# Reading a nanobody interface, swap by swap

The surface this nanobody covers is made of two helical stretches and a short strand near the start of the target chain, and it mixes hydrophobic side chains with charged ones. The target is a stabilization protein from Rhizobium, or possibly one domain of it.

Target sequence: MKIRLTKRSAQQIETILEFIRDSSPTGASNVAARLDAVLTLLKEQPGAGRQTDIPTVRRLAITPYPYVLFYRLTESEVVILRVLHTSRRKAAG

Starting nanobody: EVQLVESGGGLVQPGGSLRLSCAASGRTFSVLTLAWFRQAPGQEREFVAGIRALRGTTLYADSVRGRFTNSRDNSKNTLYLQMNSLRAEDTAVYYCAAVYVDVNDKLYDPSEYDYWGQGTLVTVSS

Here is the predicted structure of the unmutated complex.
């Protein structure tokens, strides 16, 4: 299964990592490594996330960090749509 | 979108050294998997070295292992290739390539990369 990021999700990840890096370069590295592991899991197990109200969209917590990843699962791809802090609520999400 | 600009190519004697740079535009550098490829006349593009997004794991082609060092500086949005002990066989146009996060096994495959630079020529003259 192929993993792809949208421009928005790539920007969100970069913003998260930059924010953490300002106060903790080691913390940013740890979050980056965890995100890499989550994406690797989704490549092997694309159904691992919980289904949302949108049938093709799933969510997966980036444990132990306070981030959640939203993705669309198609026949051939996992498309990462958003990566958000868990304290930020989305009306449509 | 990502734009890549290579620099640092030139003419060098065998045994010499060069350092290539690839400047990336945009605000998403740390989520790019980055690689160097090279192409000699009449040949297919050949993988040289790659650096995985996020964790930063580095891979090298066997032909350059021990002689080339691939690195990136996220604060400068720049990928570097330090080439030492250059040989005539290293003569090629060197390309920087990028893709958002590559968790696929095929870092060596040019078809896995979405963004490419214009190339910089390295000539090793015997």
């Amino acid at each position: 299964m192929k993993i792809r990021l949208t421009k928005r999700s790539a920007q969100q990840i970069e913003t998260i990592l930059e924010f953490i890096r300002d106060s903790s370069p080691t913390g940013a590295s740890n979050v980056a490594a965890r995100l890499d592991a989550v994406l690797t899991l989704l490549k092997e197990q694309p159904g691992a996330g919980r289904q949302t109200d949108i049938p093709t969209v799933r969510r997966l917590a980036i444990t132990p960090y306070p981030y959640v990843l939203f993705y669309r699962l198609t026949e051939s791809e996992v498309v990462i749509l958003r990566v958000l802090h868990t304290s930020r609520r989305k009306a449509a999400g | 979108e990502v734009q890549l600009v290579e620099s640092g190519g030139g003419l060098v004697q065998p045994g010499g050294s060069l350092r290539l740079s690839c400047a990336a535009s945009g605000r998403t550098f740390s989520v790019l998997t980055l690689a160097w490829f090279r192409q000699a006349p009449g040949q297919e593009r050949e993988f040289v070295a790659g650096i995985r997004a996020l964790r930063g794991t580095t891979l090298y082609a066997d032909s350059v292992r021990g002689r080339f060092t691939n690195s990136r500086d996220n604060s400068k949005n720049t990928l570097y290739l330090q080439m030492n002990s250059l040989r005539a066989e290293d003569t090629a146009v060197y390309y920087c390539a990028a893709v958002y996060v590559d968790v696929n096994d095929k870092l060596y495959d040019p078809s896995e990369y979405d963004y490419w630079g214009q190339g910089t020529l390295v000539t090793v003259s015997s």

Every structure and every change in binding described here is a prediction, with no measurement behind it. Residues are numbered sequentially along each chain, without an antibody numbering scheme. All swaps are in the binder, and each candidate is built on and compared with the running best, initially the starting nanobody.

## CDR2 and CDR3 against the helices

What happens when R52→H and V103→F are made together? The binder's R52 forms a salt bridge with target D36 and a hydrogen bond with T40. Its V103 rests against target I3, L39 and K43, with a backbone hydrogen bond to K43.

The candidate ranks far worse and cannot be placed reliably on the target. Histidine is shorter than arginine and mostly neutral, and phenylalanine may crowd the valine's site, so either swap could be responsible.

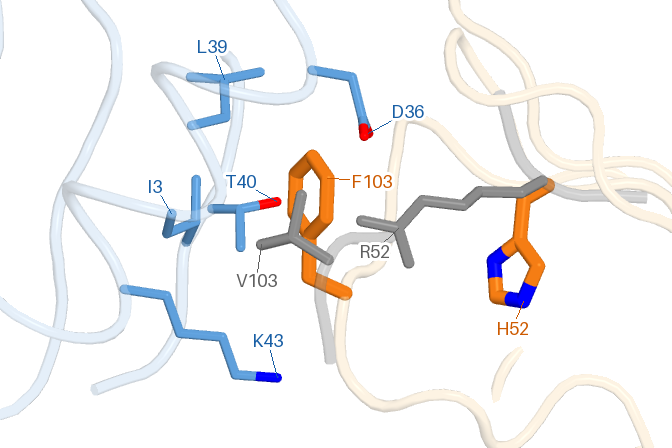
V103→F and R52→H near target I3, D36, L39, T40 and K43, with old side chains in gray, new ones in orange and target residues in blue. Dashes in these pictures mark polar contacts in a single prediction; the text follows the consensus of the predictions, so the two can differ.

How does the pair V101→I and D102→A fare? In CDR3, V101 lies against target L5 and L39, while D102 has no lasting contact.

It ranks better, and both swaps enter the running best. I101 touches target L5 and I13, and A102 still has no steady partner. Elsewhere, binder V31 gains contact with target E14, while binder S30 and R52 lose their polar bonds to the target. A larger hydrophobic side chain may fit better, or removing an acid near the interface may help; the pair does not separate these effects.

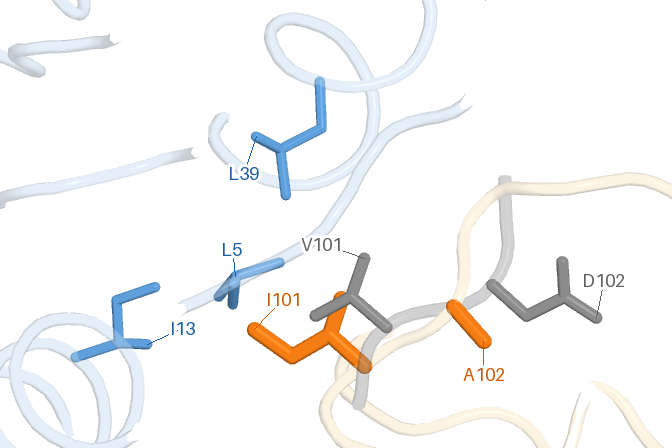
V101→I and D102→A with target L5, I13 and L39.

## CDR1 along the first helix

What does S30→I do, at a position where the serine now only grazes target E14?

The modelled interaction gets much weaker, so serine stays. I30 merely brushes target L17, although binder V103 regains its backbone hydrogen bond to target K43. A branched hydrophobic group probably suits this acidic neighborhood poorly, since it offers no side-chain hydrogen bond and finds little to cover.

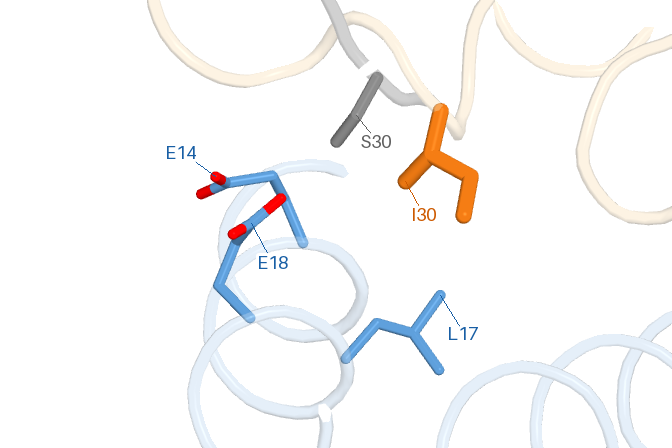
S30→I beside target E14, L17 and E18.

What follows from combining T28→D with D105→N? The binder's T28 sits against target Q11, and D105, over in CDR3, forms a salt bridge with target K43.

The pair is computed to be strongly unfavorable and is dropped, with no dependable binding arrangement to inspect. An aspartate near target E14 might be repelled, and asparagine lacks the charge for a salt bridge.

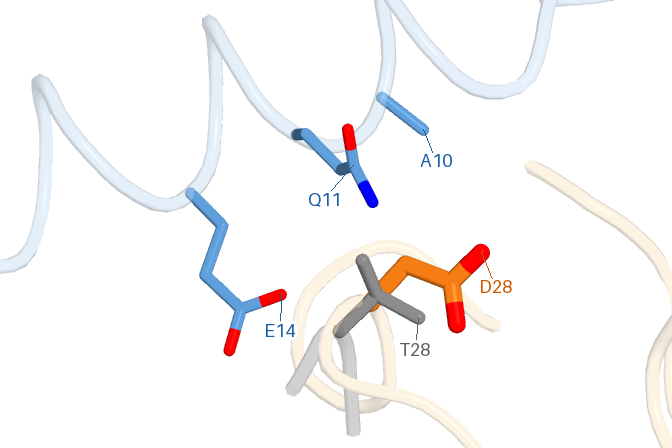
T28→D near target A10, Q11 and E14.

What if T28→R alone replaces the threonine that meets target Q11?

This swap is predicted to weaken binding, and threonine remains. R28 lies along target E14 and forms a salt bridge with E18. That new bridge apparently does not make up for trading a compact side chain for a long, flexible one; exposed salt bridges often gain little over contact with water.

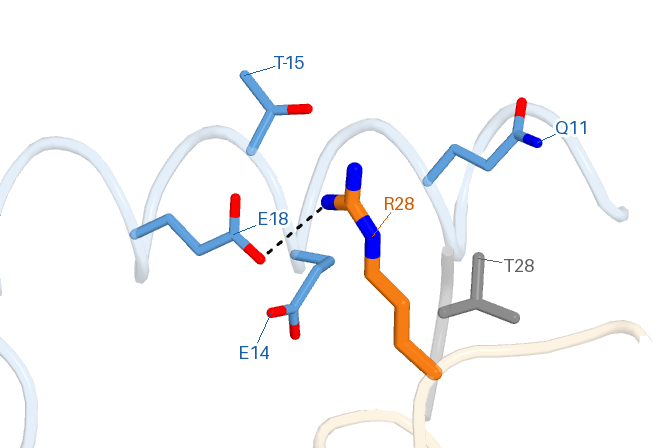
T28→R with target Q11, E14, T15 and E18.

## CDR2 on the second helix

How does the interface respond to L54→H? The binder's leucine nestles against target A32, L35 and D36.

The candidate is far inferior by the score, and its position on the target is uncertain. A flat, polar ring is plausibly a poor substitute for leucine on this largely hydrophobic patch.

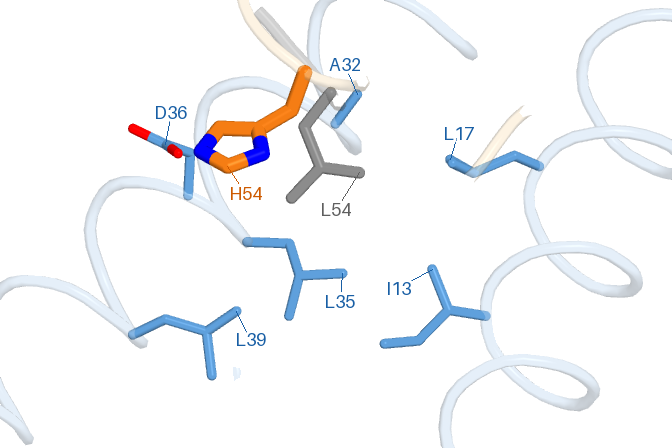
L54→H, laid onto the earlier design's pose, among target I13, L17, A32, L35, D36 and L39.

And what of L54→I, which puts an isomer in place of the same leucine at target A32, L35 and D36?

It also ranks far worse, again without a trustworthy pose, and the running best keeps leucine. Isoleucine has similar size and hydrophobicity but branches closer to the backbone, which suggests that shape matters here.

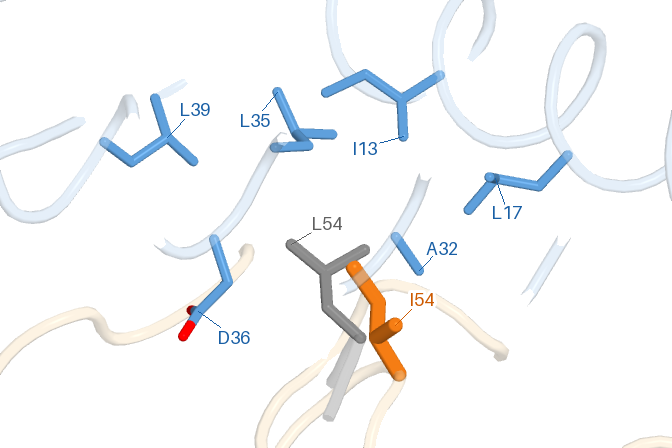
L54→I among target I13, L17, A32, L35, D36 and L39.

## The polar flanks of CDR1 and CDR3

Where does T28→Y with D105→N lead? These swaps replace the threonine against target Q11 and the aspartate paired with target K43.

They are predicted to weaken binding greatly, and no well-defined complex emerges. Tyrosine may be too bulky for the threonine's place, but the missing charge at binder position 105 could equally explain the result. Neither swap is kept.

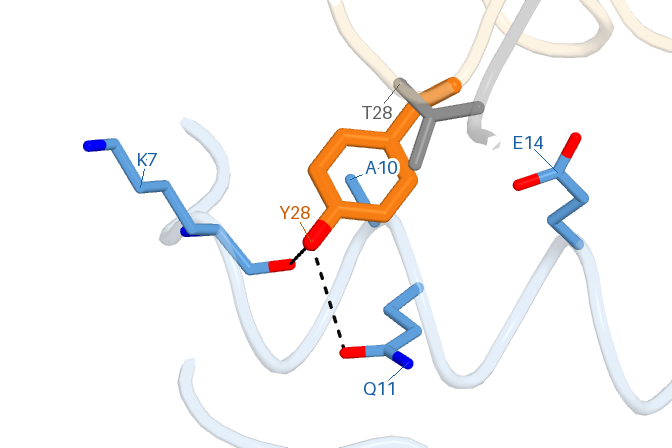
T28→Y near target K7, A10, Q11 and E14.

What if D105→N is paired with S30→N? In the running best, S30 lightly touches target E14 and D105 bridges to target K43.

This candidate ranks far worse too. N30 leans on target E14 and hydrogen-bonds to it, while N105 has no steady partner. The lost salt bridge is a likely cost, although D105→N never appears alone and N30 may carry a penalty of its own.

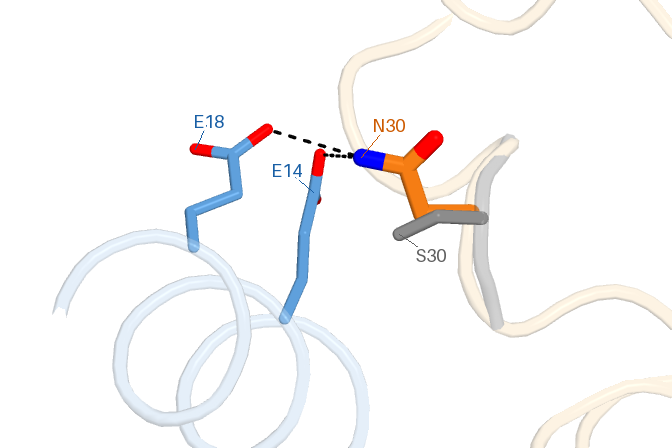
S30→N beside target E14 and E18.

## CDR3, CDR2 and the hydrophobic center

What comes of I101→G together with D105→F? The isoleucine contacts target L5 and I13, and the aspartate pairs with target K43.

The modelled interaction gets weaker, leaving the running best unchanged. G101 only skims target I3, and F105 settles against target K2 and R4. CDR1 gains contacts with target A10 and E18 and trades packing at E14 for a hydrogen bond, while binder L54 leaves target A32. The new contacts may only partly offset the loss of a hydrophobic side chain and a salt bridge.

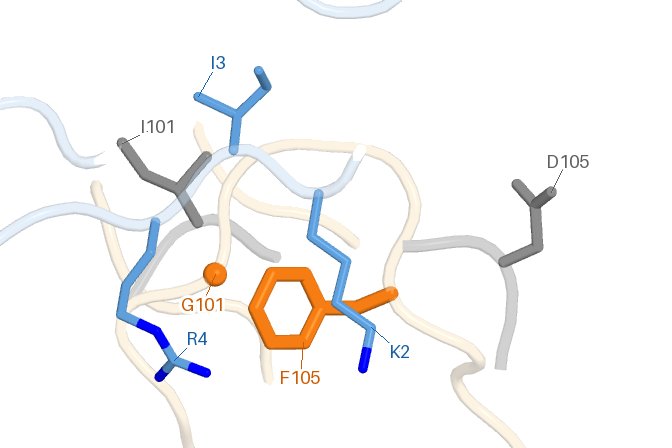
D105→F and I101→G near target K2, I3 and R4, with the old binder laid onto the new pose.

What is the effect of L54→P on the leucine's site at target A32, L35 and D36?

It is computed to be highly unfavorable, and the binder finds no convincing placement. Proline has less reach and restricts the backbone. Like histidine and isoleucine, it probably cannot reproduce the fit of leucine, which stays.

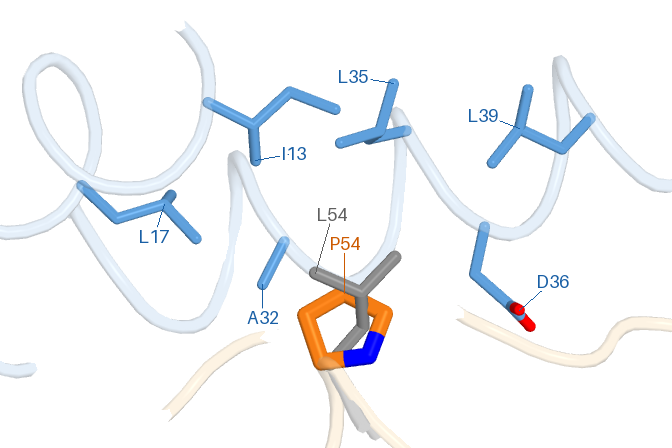
L54→P among target I13, L17, A32, L35, D36 and L39.

How do V103→M and D105→K work out? The valine contacts target I3 and L39, and the aspartate holds the salt bridge to target K43.

By the score the pair is far inferior, and it is set aside without a reliable structure. Lysine would put a positive charge near target K43, and methionine may be too long for the valine's site, though neither effect is isolated.

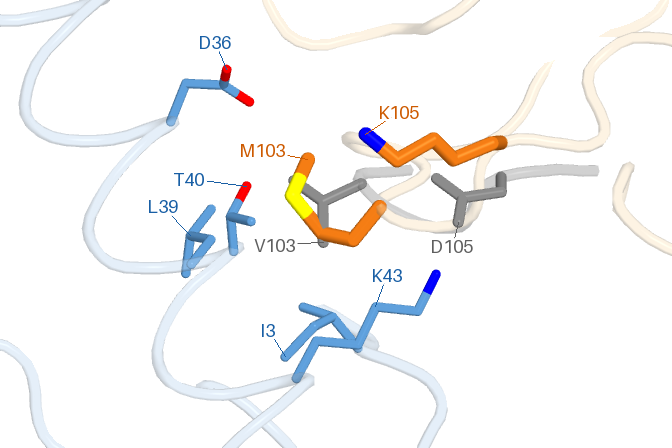
V103→M and D105→K with target I3, D36, L39, T40 and K43.

## CDR3 and the target's strand

What do V99→T and D109→G change, given that neither CDR3 residue is in steady contact with the target?

The pair is predicted to strengthen binding and joins the running best. Neither new residue makes steady contact, but others shift. Binder T28 gains target A10, binder S30 recovers its hydrogen bond to target E14, and binder V31 trades target E14 for L5, which binder I101 releases. An indirect effect on loop shape is plausible, but the contacts do not reveal the cause.

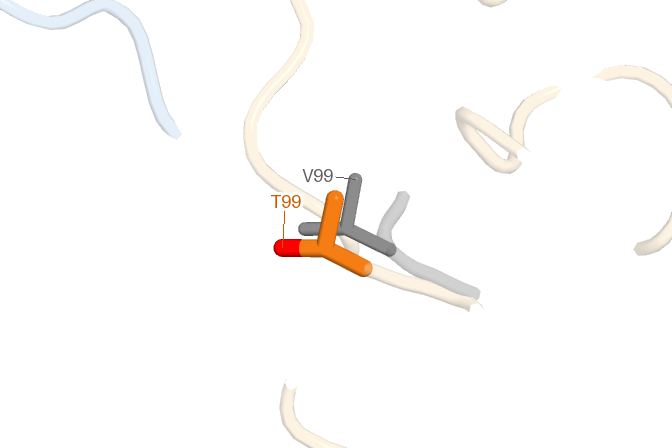
V99→T, with no target residue close enough to be drawn.

What happens with N104→Y, where the binder's asparagine lies against target K2?

The candidate is superior by the score and becomes the running best. Y104 touches the same lysine. Because the swap comes alone, it earns the credit, perhaps because an aromatic ring offers a broader surface to the lysine's long side chain.

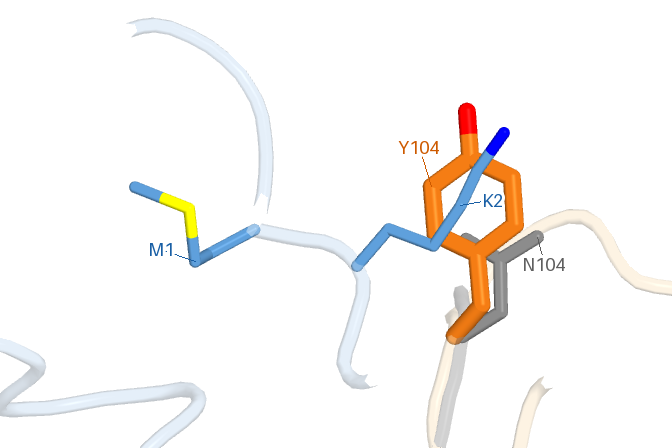
N104→Y beside target M1 and K2.

How does R27→L with A102→W compare? In CDR1, R27 forms a salt bridge with target E18, while the binder's A102 now shares a backbone hydrogen bond with target I3.

It ranks far worse and is discarded. L27 has no stable contact. W102 keeps the backbone bond, touches target I3, D36, L39 and T40, and hydrogen-bonds to D36. Meanwhile, binder T28 and V31 give up contacts with target A10, Q11 and L5 and pick up E14. The lost salt bridge or a shift forced by the large ring may outweigh the added contacts.

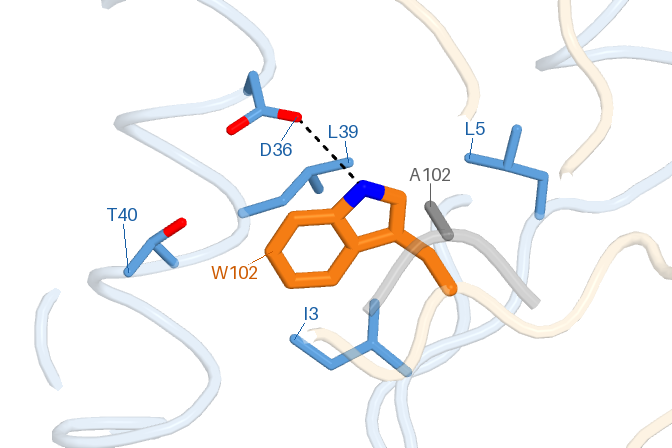
A102→W among target I3, L5, D36, L39 and T40.

What results from L54→A with Y100→V? The leucine sits on target A32, L35 and D36. The tyrosine covers target L5 and A10, and its backbone hydrogen-bonds to that of L5.

The modelled interaction gets far weaker, with no settled binding geometry. Both swaps shrink side chains that cover hydrophobic surface, so lost packing is a reasonable explanation, though their shares are unknown.

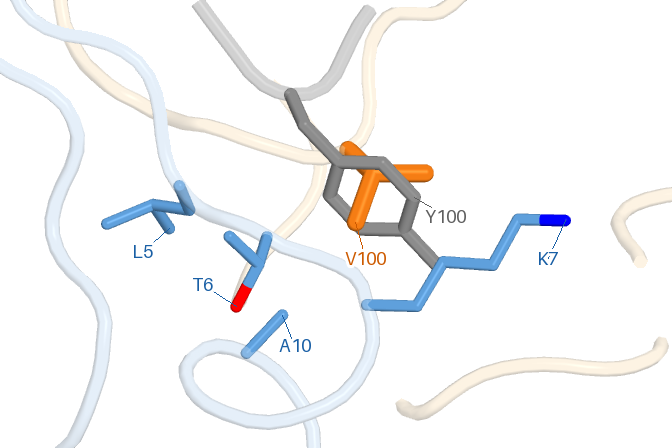
Y100→V, laid onto the earlier design's pose, near target L5, T6, K7 and A10.

## The whole interface

The best design overall carries V99→T, V101→I, D102→A, N104→Y and D109→G. It ranks far better than the start, and its interface is predicted with confidence.

Final nanobody: EVQLVESGGGLVQPGGSLRLSCAASGRTFSVLTLAWFRQAPGQEREFVAGIRALRGTTLYADSVRGRFTNSRDNSKNTLYLQMNSLRAEDTAVYYCAATYIAVYDKLYGPSEYDYWGQGTLVTVSS

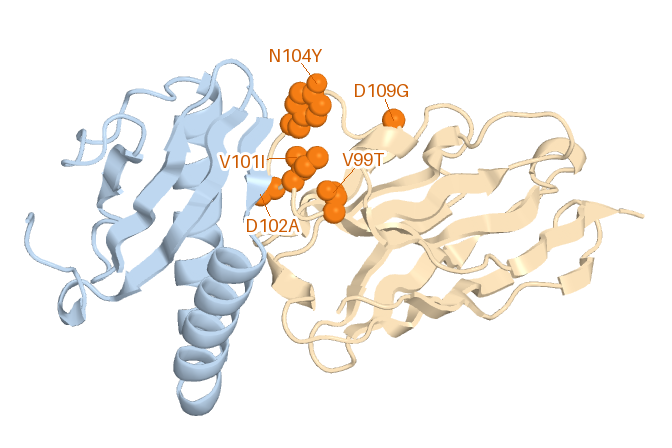
The final complex, with the target in pale blue, the binder in pale orange and the side chains that differ from the start as orange spheres.

The predictions favor a CDR3 that pairs with the target's strand, with the backbones of binder Y100, A102 and V103 bonding to those of target L5 and I3. Beside it, binder V31, L54, Y100 and V103 cover hydrophobic surface formed by target I3, L5, A10, I13, A32, L35 and L39. The clearest side-chain preferences are leucine at binder position 54 and tyrosine over asparagine at 104, against target K2. Binder I101, which ends up against target K2 and R4, is supported only jointly with A102, as is T99 with G109.

Around this center, the favored design matches charges: binder R27 with target E18, R52 with target D36, D105 with target K43, and E112 with target K2. It also keeps small polar residues at binder positions 28 and 30, facing the first helix.

The predictions argue against larger side chains at those two positions and against reshaping L54. From paired swaps only, they also discourage removing the charge at binder position 27 or 105, shrinking Y100, or placing bulky residues at 102 or 103. Added contacts alone do not make a design rank better on this surface.